Editing a minibinder against a PC4 domain protein

The target is the transcriptional coactivator p15 (PC4) C-terminal domain-containing protein from a Deltaproteobacteria bacterium.

Target sequence: MNKLIHEMPKNSRELVRFTLSTFKGKHYLDVRTFITPENGGEMLPTKKGLTLAVELYPTFKQALAETERVMVEEGVLDAEDLEAPAF

Starting binder: MTVTGRQYTDADGDTEFQVRVEDDGESVDLYIAIKPEDATEATIEDIDTLAADVFTDKPESDQFSDAEKDEILREVRRLLRRLLRELRRRRRRQ

The predicted pose of the binder on its target:
């Protein structure tokens, strides 16, 4: 159905959620900005995001690997920051 | 199939509509966002143009039949008409 995989902070009022879902027999990855409502309560989704059919994920992963390489080559990301701690 | 919708304001001030379609224990959320400068009577009166945007950028939309799309669009238009009535009330209160 819908399964939250991961959340990451975006800014003081927003976070990004990664969600795996199934609809009519197909599987989708949704990556989306959520906000905290002003009254508190549950985070609310926004139109800012994308949904990817999971059969496209290998291509998406390759694009991210290329993005990392380019960001390191351009000096906008330190390669040391890509070594994630073990958790 | 059940179609419900919510309206709220996001961090940028956009008017967000979340339209949830539930069917056979599964669900998908569809979205419309209207920028603050576009949240006007003139813009929202074009109901059908705005409602059609709900299917963009969600690949799950390719799986809806024409009848299912019609049902979703009926709920989306209802939400947009509610916003339009609210905008008209705000003008009259001034």
């Amino acid at each position: 159905m819908n399964k939250l995989i991961h959340e990451m902070p975006k800014n003081s009022r927003e976070l990004v959620r990664f969600t795996l879902s199934t609809f009519k027999g197909k599987h989708y990855l949704d990556v989306r900005t959520f906000i905290t409502p002003e009254n508190g309560g549950e985070m609310l989704p926004t139109k800012k995001g994308l949904t990817l059919a999971v059969e496209l994920y290998p291509t998406f992963k390759q694009a991210l690997a290329e993005t990392e390489r380019v960001m390191v080559e351009e000096g906008v990301l330190d390669a040391e920051d890509l070594e994630a701690p073990a958790f | 199939m059940t179609v419900t919708g919510r309206q709220y304001t996001d961090a940028d001030g956009d008017t967000e509509f979340q339209v949830r379609v539930e069917d056979d224990g599964e669900s998908v959320d569809l979205y419309i966002a209207i920028k603050p400068e576009d949240a006007t009577e003139a813009t929202i009166e074009d109901i059908d143009t705005l409602a059609a945007d709900v299917f963009t950028d969600k690949p799950e939309s390719d799986q809806f039949s024409d009848a299912e799309k019609d049902e979703i669009l009926r709920e989306v238009r209802r939400l947009l008409r509610r916003l339009l009535r609210e905008l008209r009330r705000r003008r009259r209160r001034q």

All structures and binding effects here are computed, not measured.

1. Binder Y8 lies against target L44 and P45, hydrogen-bonding to the latter's backbone; Q18 touches P45, and S27 grazes the target. Is the effect of Y8→A + Q18→V + S27→T on affinity positive, negative or null? Prediction: about null, so the start remains the working design. A8 meets target I35 and P37, while binder V18 and R6 cover L44, perhaps compensating for the lost ring.

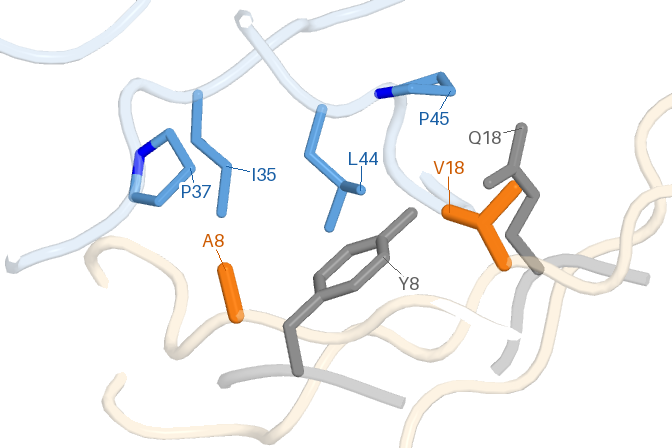
Y8→A and Q18→V near target I35, P37, L44 and P45, with old side chains gray, new ones orange and target residues blue. Dashes in these pictures mark polar contacts in a single prediction; the text follows the consensus of the predictions, so the two can differ.

2. Binder Y8 covers target L44 and P45, and D12 forms a salt bridge with target K48. How does Y8→I + D12→E affect recognition? Prediction: it suffers. E12 keeps the bridge, but I8 holds only L44, and binder Q18 also leaves P45. Thinner coverage of that proline may contribute.

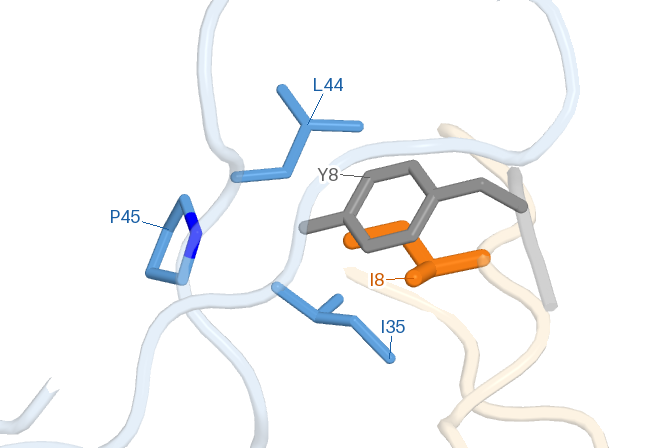
Y8→I beside target I35, L44 and P45.

3. Binder P59 rests on target Y28 and T51, while V21 and S27 skim target F23. Would I regret ordering V21→M + S27→D + P59→R? Prediction: probably; binding gets far worse. The variant cannot be placed reliably. A long, charged arginine may fit poorly where a compact ring sat.

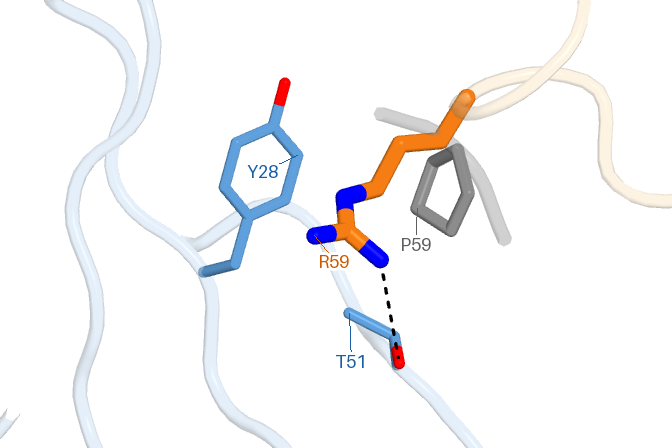
P59→R beside target Y28 and T51.

4. Binder E16 hydrogen-bonds to the backbone of target K47, Q63 to target Y28 and the F23 backbone, and D57 grazes target T51. Any binding penalty from E16→W + D57→Q + Q63→Y? Prediction: yes, a large one. W16 merely leans on K47, Y63 on target K26, and Q57 has no lasting contact. The aromatics probably cannot replace the lost hydrogen bonds.

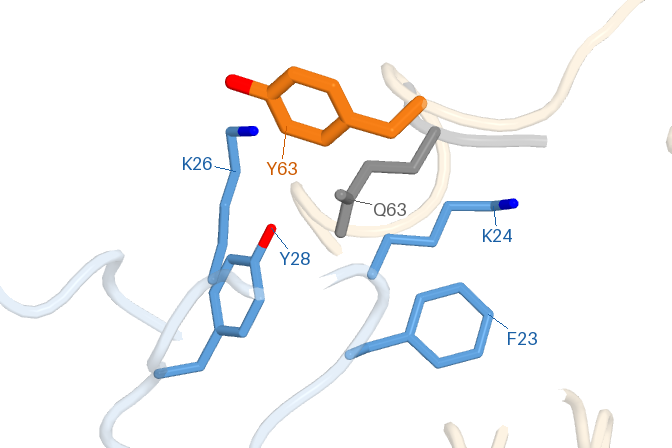
Q63→Y among target F23, K24, K26 and Y28.

5. Binder K58 pairs with target D30 and hydrogen-bonds to T51, beside P59 on target Y28. After K58→Y + P59→I, does the binder attach better? Prediction: no, far less well. No dependable binding arrangement emerges. Losing the charge pair, the proline's shape or both could be responsible.

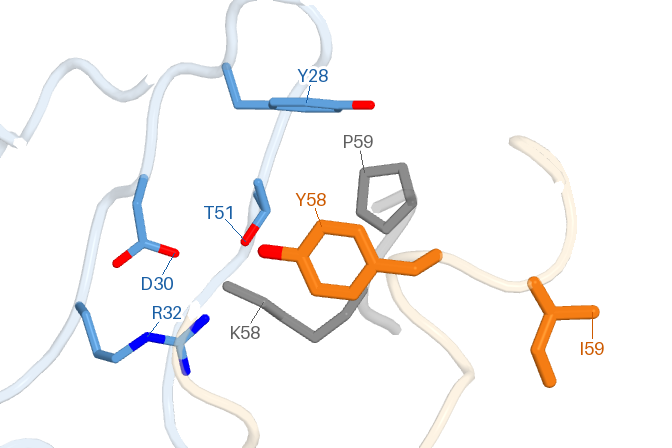
K58→Y and P59→I, overlaid on the earlier design's pose, near target Y28, D30, R32 and T51.

6. Binder P59 contacts target Y28 and T51, and E68 pairs with target K24. Which way does P59→N + E68→L move affinity? Prediction: sharply down, leaving the binder's position uncertain. Proline restrains the backbone and offers a nonpolar face, which asparagine cannot mimic, though leucine's lack of charge may matter too.

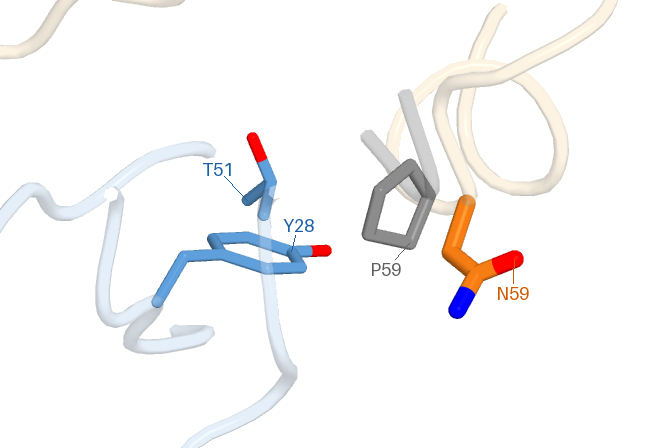
P59→N next to target Y28 and T51.

7. Binder I32 only brushes target K47, as D57 does target T51. What does I32→V + D57→P do to recognition? Prediction: it worsens. V32 loses touch, P57 remains marginal, and binder Y31 loses its backbone hydrogen bond to K47. Proline might distort the helix near K58, an indirect effect the contacts cannot confirm.

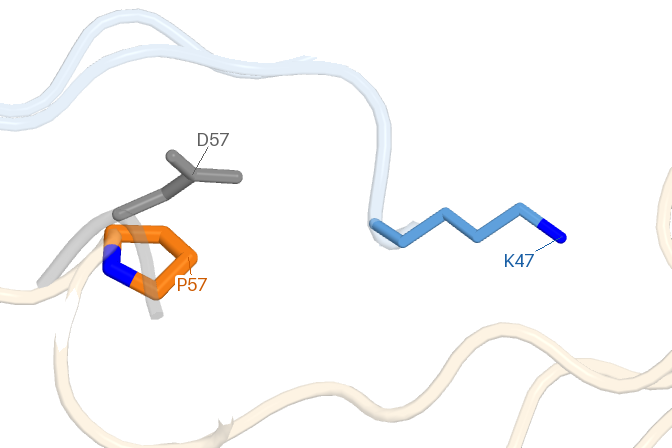
D57→P with target K47.

8. Binder E16 touches target T46 and bonds to the K47 backbone, while A33 sits against K47. Is E16→R + A33→G an order I'd regret? Prediction: likely so; binding drops steeply. R16 brings positive charge near K47, G33 hardly reaches it, and binder Y8 leaves L44 and P45. Repulsion and lost packing are plausible causes.

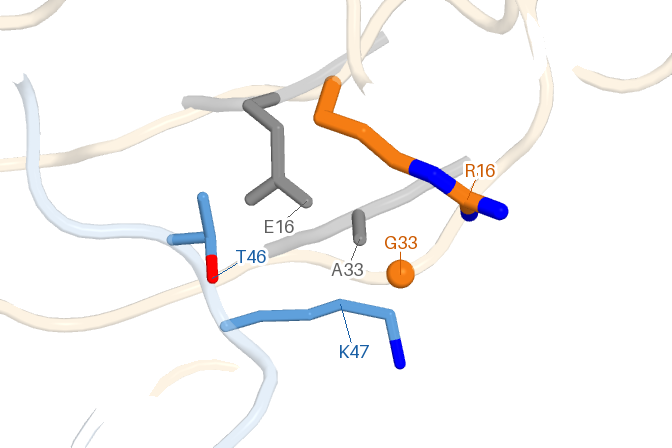
E16→R and A33→G beside target T46 and K47.

9. Binder A11 touches target R13 and E14; Q63 lies along target K24 and K26, hydrogen-bonding to F23 and Y28. Does A11→V + Q63→E carry a binding penalty? Prediction: none; it's a bonus, and this variant becomes the working design. V11 additionally reaches target I35, and E63 forms a salt bridge with K26. Either added nonpolar contact or complementary charge could explain the gain.

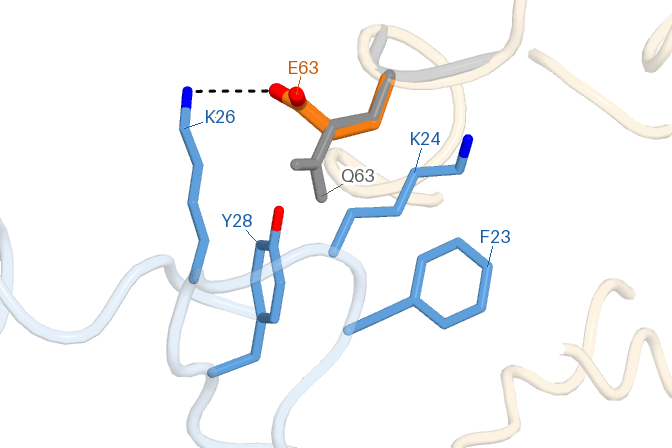
Q63→E among target F23, K24, K26 and Y28.

10. Binder V28 and E60 both press on target F23, with E60 also meeting target Y28. Does the binder attach better after V28→G + E60→R? Prediction: no, much less well, with no trustworthy docking position. Glycine presumably removes support for F23, while arginine reverses a charge near a lysine-bearing stretch of target.

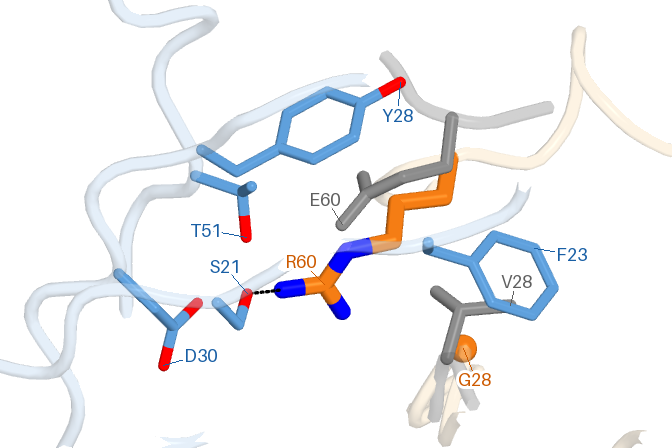
E60→R and V28→G near target S21, F23, Y28, D30 and T51.

11. Binder R6 skims target L44 and P45, and P59 sits on target Y28 and T51. Is R6→M + P59→V positive, negative or null for affinity? Prediction: strongly negative, with the complex unresolved. Even small, nonpolar valine may be no substitute for proline's ring, although P59 is never edited alone.

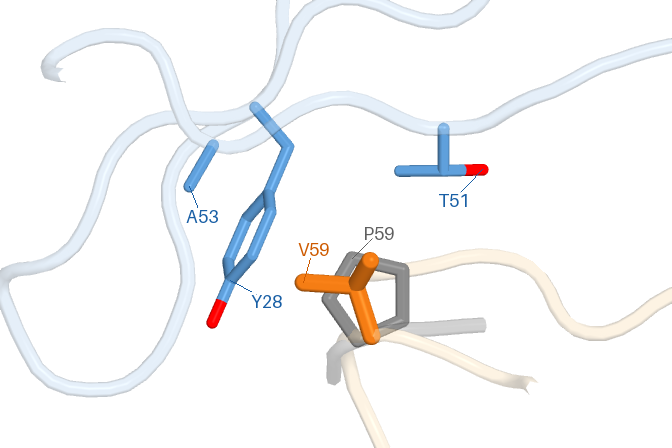
P59→V near target Y28, T51 and A53.

12. Binder E16 bonds to the backbone of target K47, Y31 spans target R32 and P45 through K47, and E68 starts out paired with target K24. How does recognition respond to E16→K + Y31→M + E68→L? Prediction: it suffers badly. M31 keeps the tyrosine's partners, but K16 scarcely meets K47 and L68 makes no stable contact. Losing acidic groups near target lysines is a likely cost.

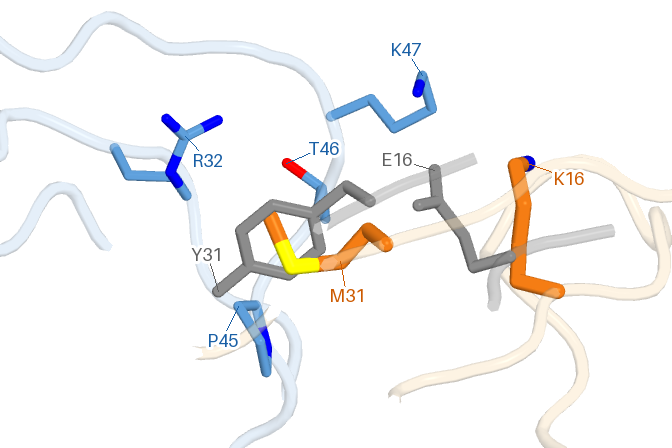
Y31→M and E16→K by target R32, P45, T46 and K47.

13. Binder S27 lightly touches the target around F23; E41 and F55 make no persistent contact. Would I regret ordering S27→T + E41→S + F55→L? Prediction: no, binding improves, and the working design takes all three edits. The new side chains still contribute little directly, but binder D23 now pairs with target K24 and E63 reaches F23. A subtle repositioning is possible; the contacts do not single out an edit.

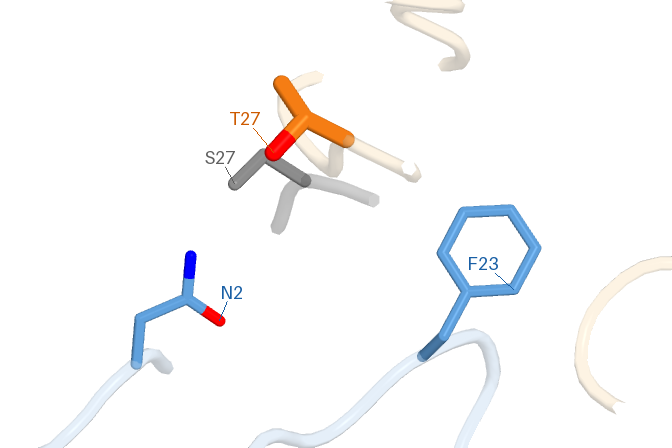
S27→T near target N2 and F23.

14. Binder Q18 now just grazes target P45, and E45 has no regular partner on the target. Any binding penalty from Q18→V + E45→A? Prediction: yes, a heavy one. The edited positions' contacts barely change, though binder Y8 leaves P45 and V11 leaves I35. The size of the loss is unexplained, especially as variant 1 tolerates Q18→V in different company.

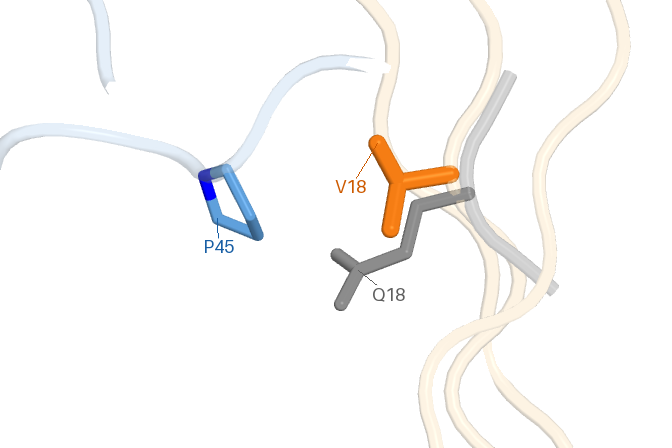
Q18→V beside target P45.

15. Binder V11 nestles against target R13, E14 and I35, V28 against target F23, and R6 is peripheral. With R6→Q + V11→F + V28→Y, does the binder attach better? Prediction: no, far less well. No convincing complex forms in the model, perhaps because aromatic rings crowd sites that accommodate valine.

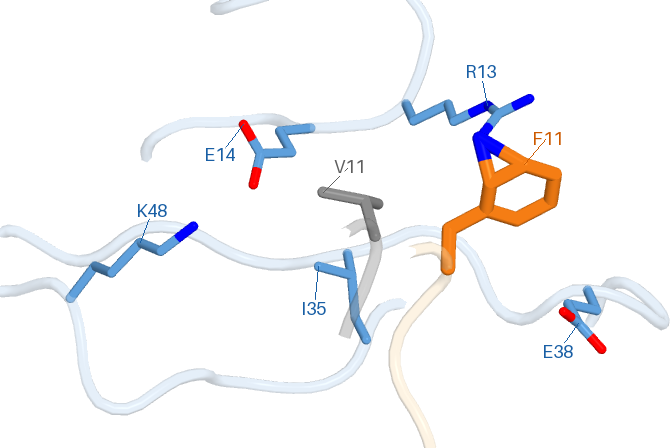
V11→F among target R13, E14, I35, E38 and K48.

16. Binder V11 contacts target R13, E14 and I35, while I32 skirts target K47. What is the effect of V11→S + I32→E on affinity? Prediction: negative. S11 hydrogen-bonds to E14 and E32 pairs with K47, but binder D10 loses its bridge to K48, and K58 its bond to T51. The new polar contacts apparently fail to repay the disruption.

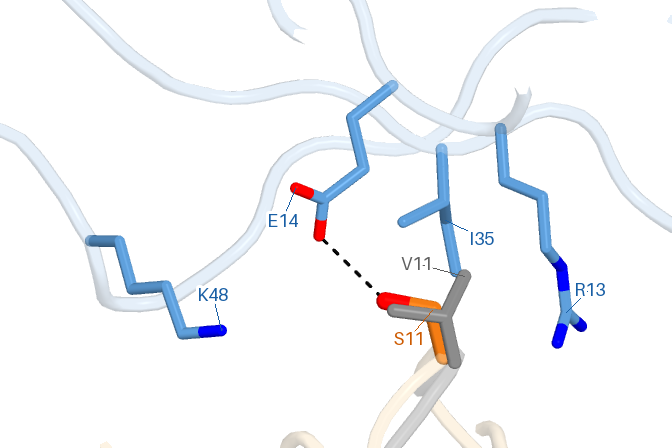
V11→S among target R13, E14, I35 and K48.

17. Binder Y8 covers target L44 and P45, and V11 reaches target R13, E14 and I35. How does Y8→A + V11→A affect recognition? Prediction: it looks essentially the same, so the working design stands. A8 meets target P37 and A11 makes little contact, but binder R6 takes over L44 and D10 takes over I35. Neighbors seem able to fill in.

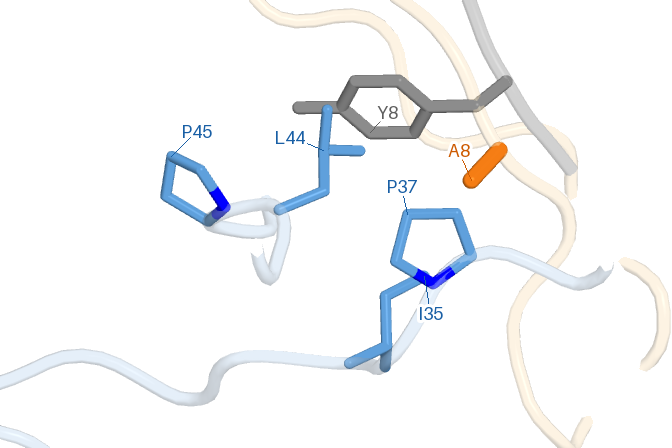
Y8→A near target I35, P37, L44 and P45.

The best design overall is variant 13, carrying A11→V + S27→T + E41→S + F55→L + Q63→E. It is predicted to bind better than the start, with a confidently modelled interface.

Final binder: MTVTGRQYTDVDGDTEFQVRVEDDGETVDLYIAIKPEDATSATIEDIDTLAADVLTDKPESDEFSDAEKDEILREVRRLLRRLLRELRRRRRRQ

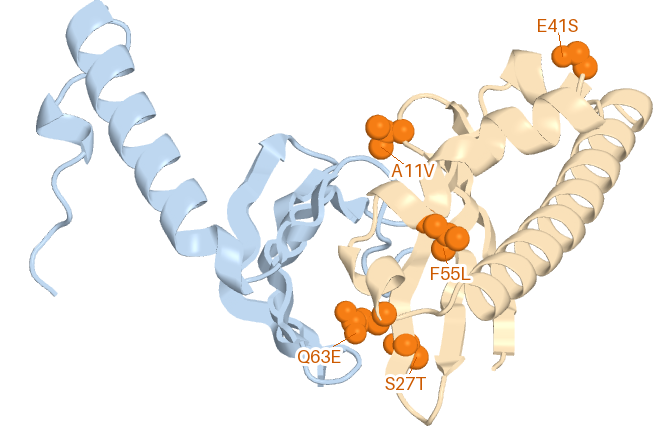
The final complex, with the target pale blue, the binder pale orange and side chains changed from the start as orange spheres.

What does this target want? Since edits always come in groups, individual roles are inferences. The predictions favor proline at binder position 59 against target Y28 and T51, with K58 alongside to pair with D30. Around target F23, they favor compact V28, supported by E26, E60 and F64.

They also favor acidic binder residues facing the target's lysines: E63 at K26, D23 at K24, D10 and D12 at K48, and E16 at the K47 backbone. Binder Y31 and A33 supply packing around K47. Positions 8 and 11 appear more forgiving, accepting alanine when neighbors compensate.

The predictions argue against replacing P59, putting positive charge at binder positions 16 or 60, using glycine at 28 or 33, and adding aromatic bulk at 11, 16, 28, 58 or 63. Residues with little target contact also deserve care, since editing them shifts predicted binding in both directions.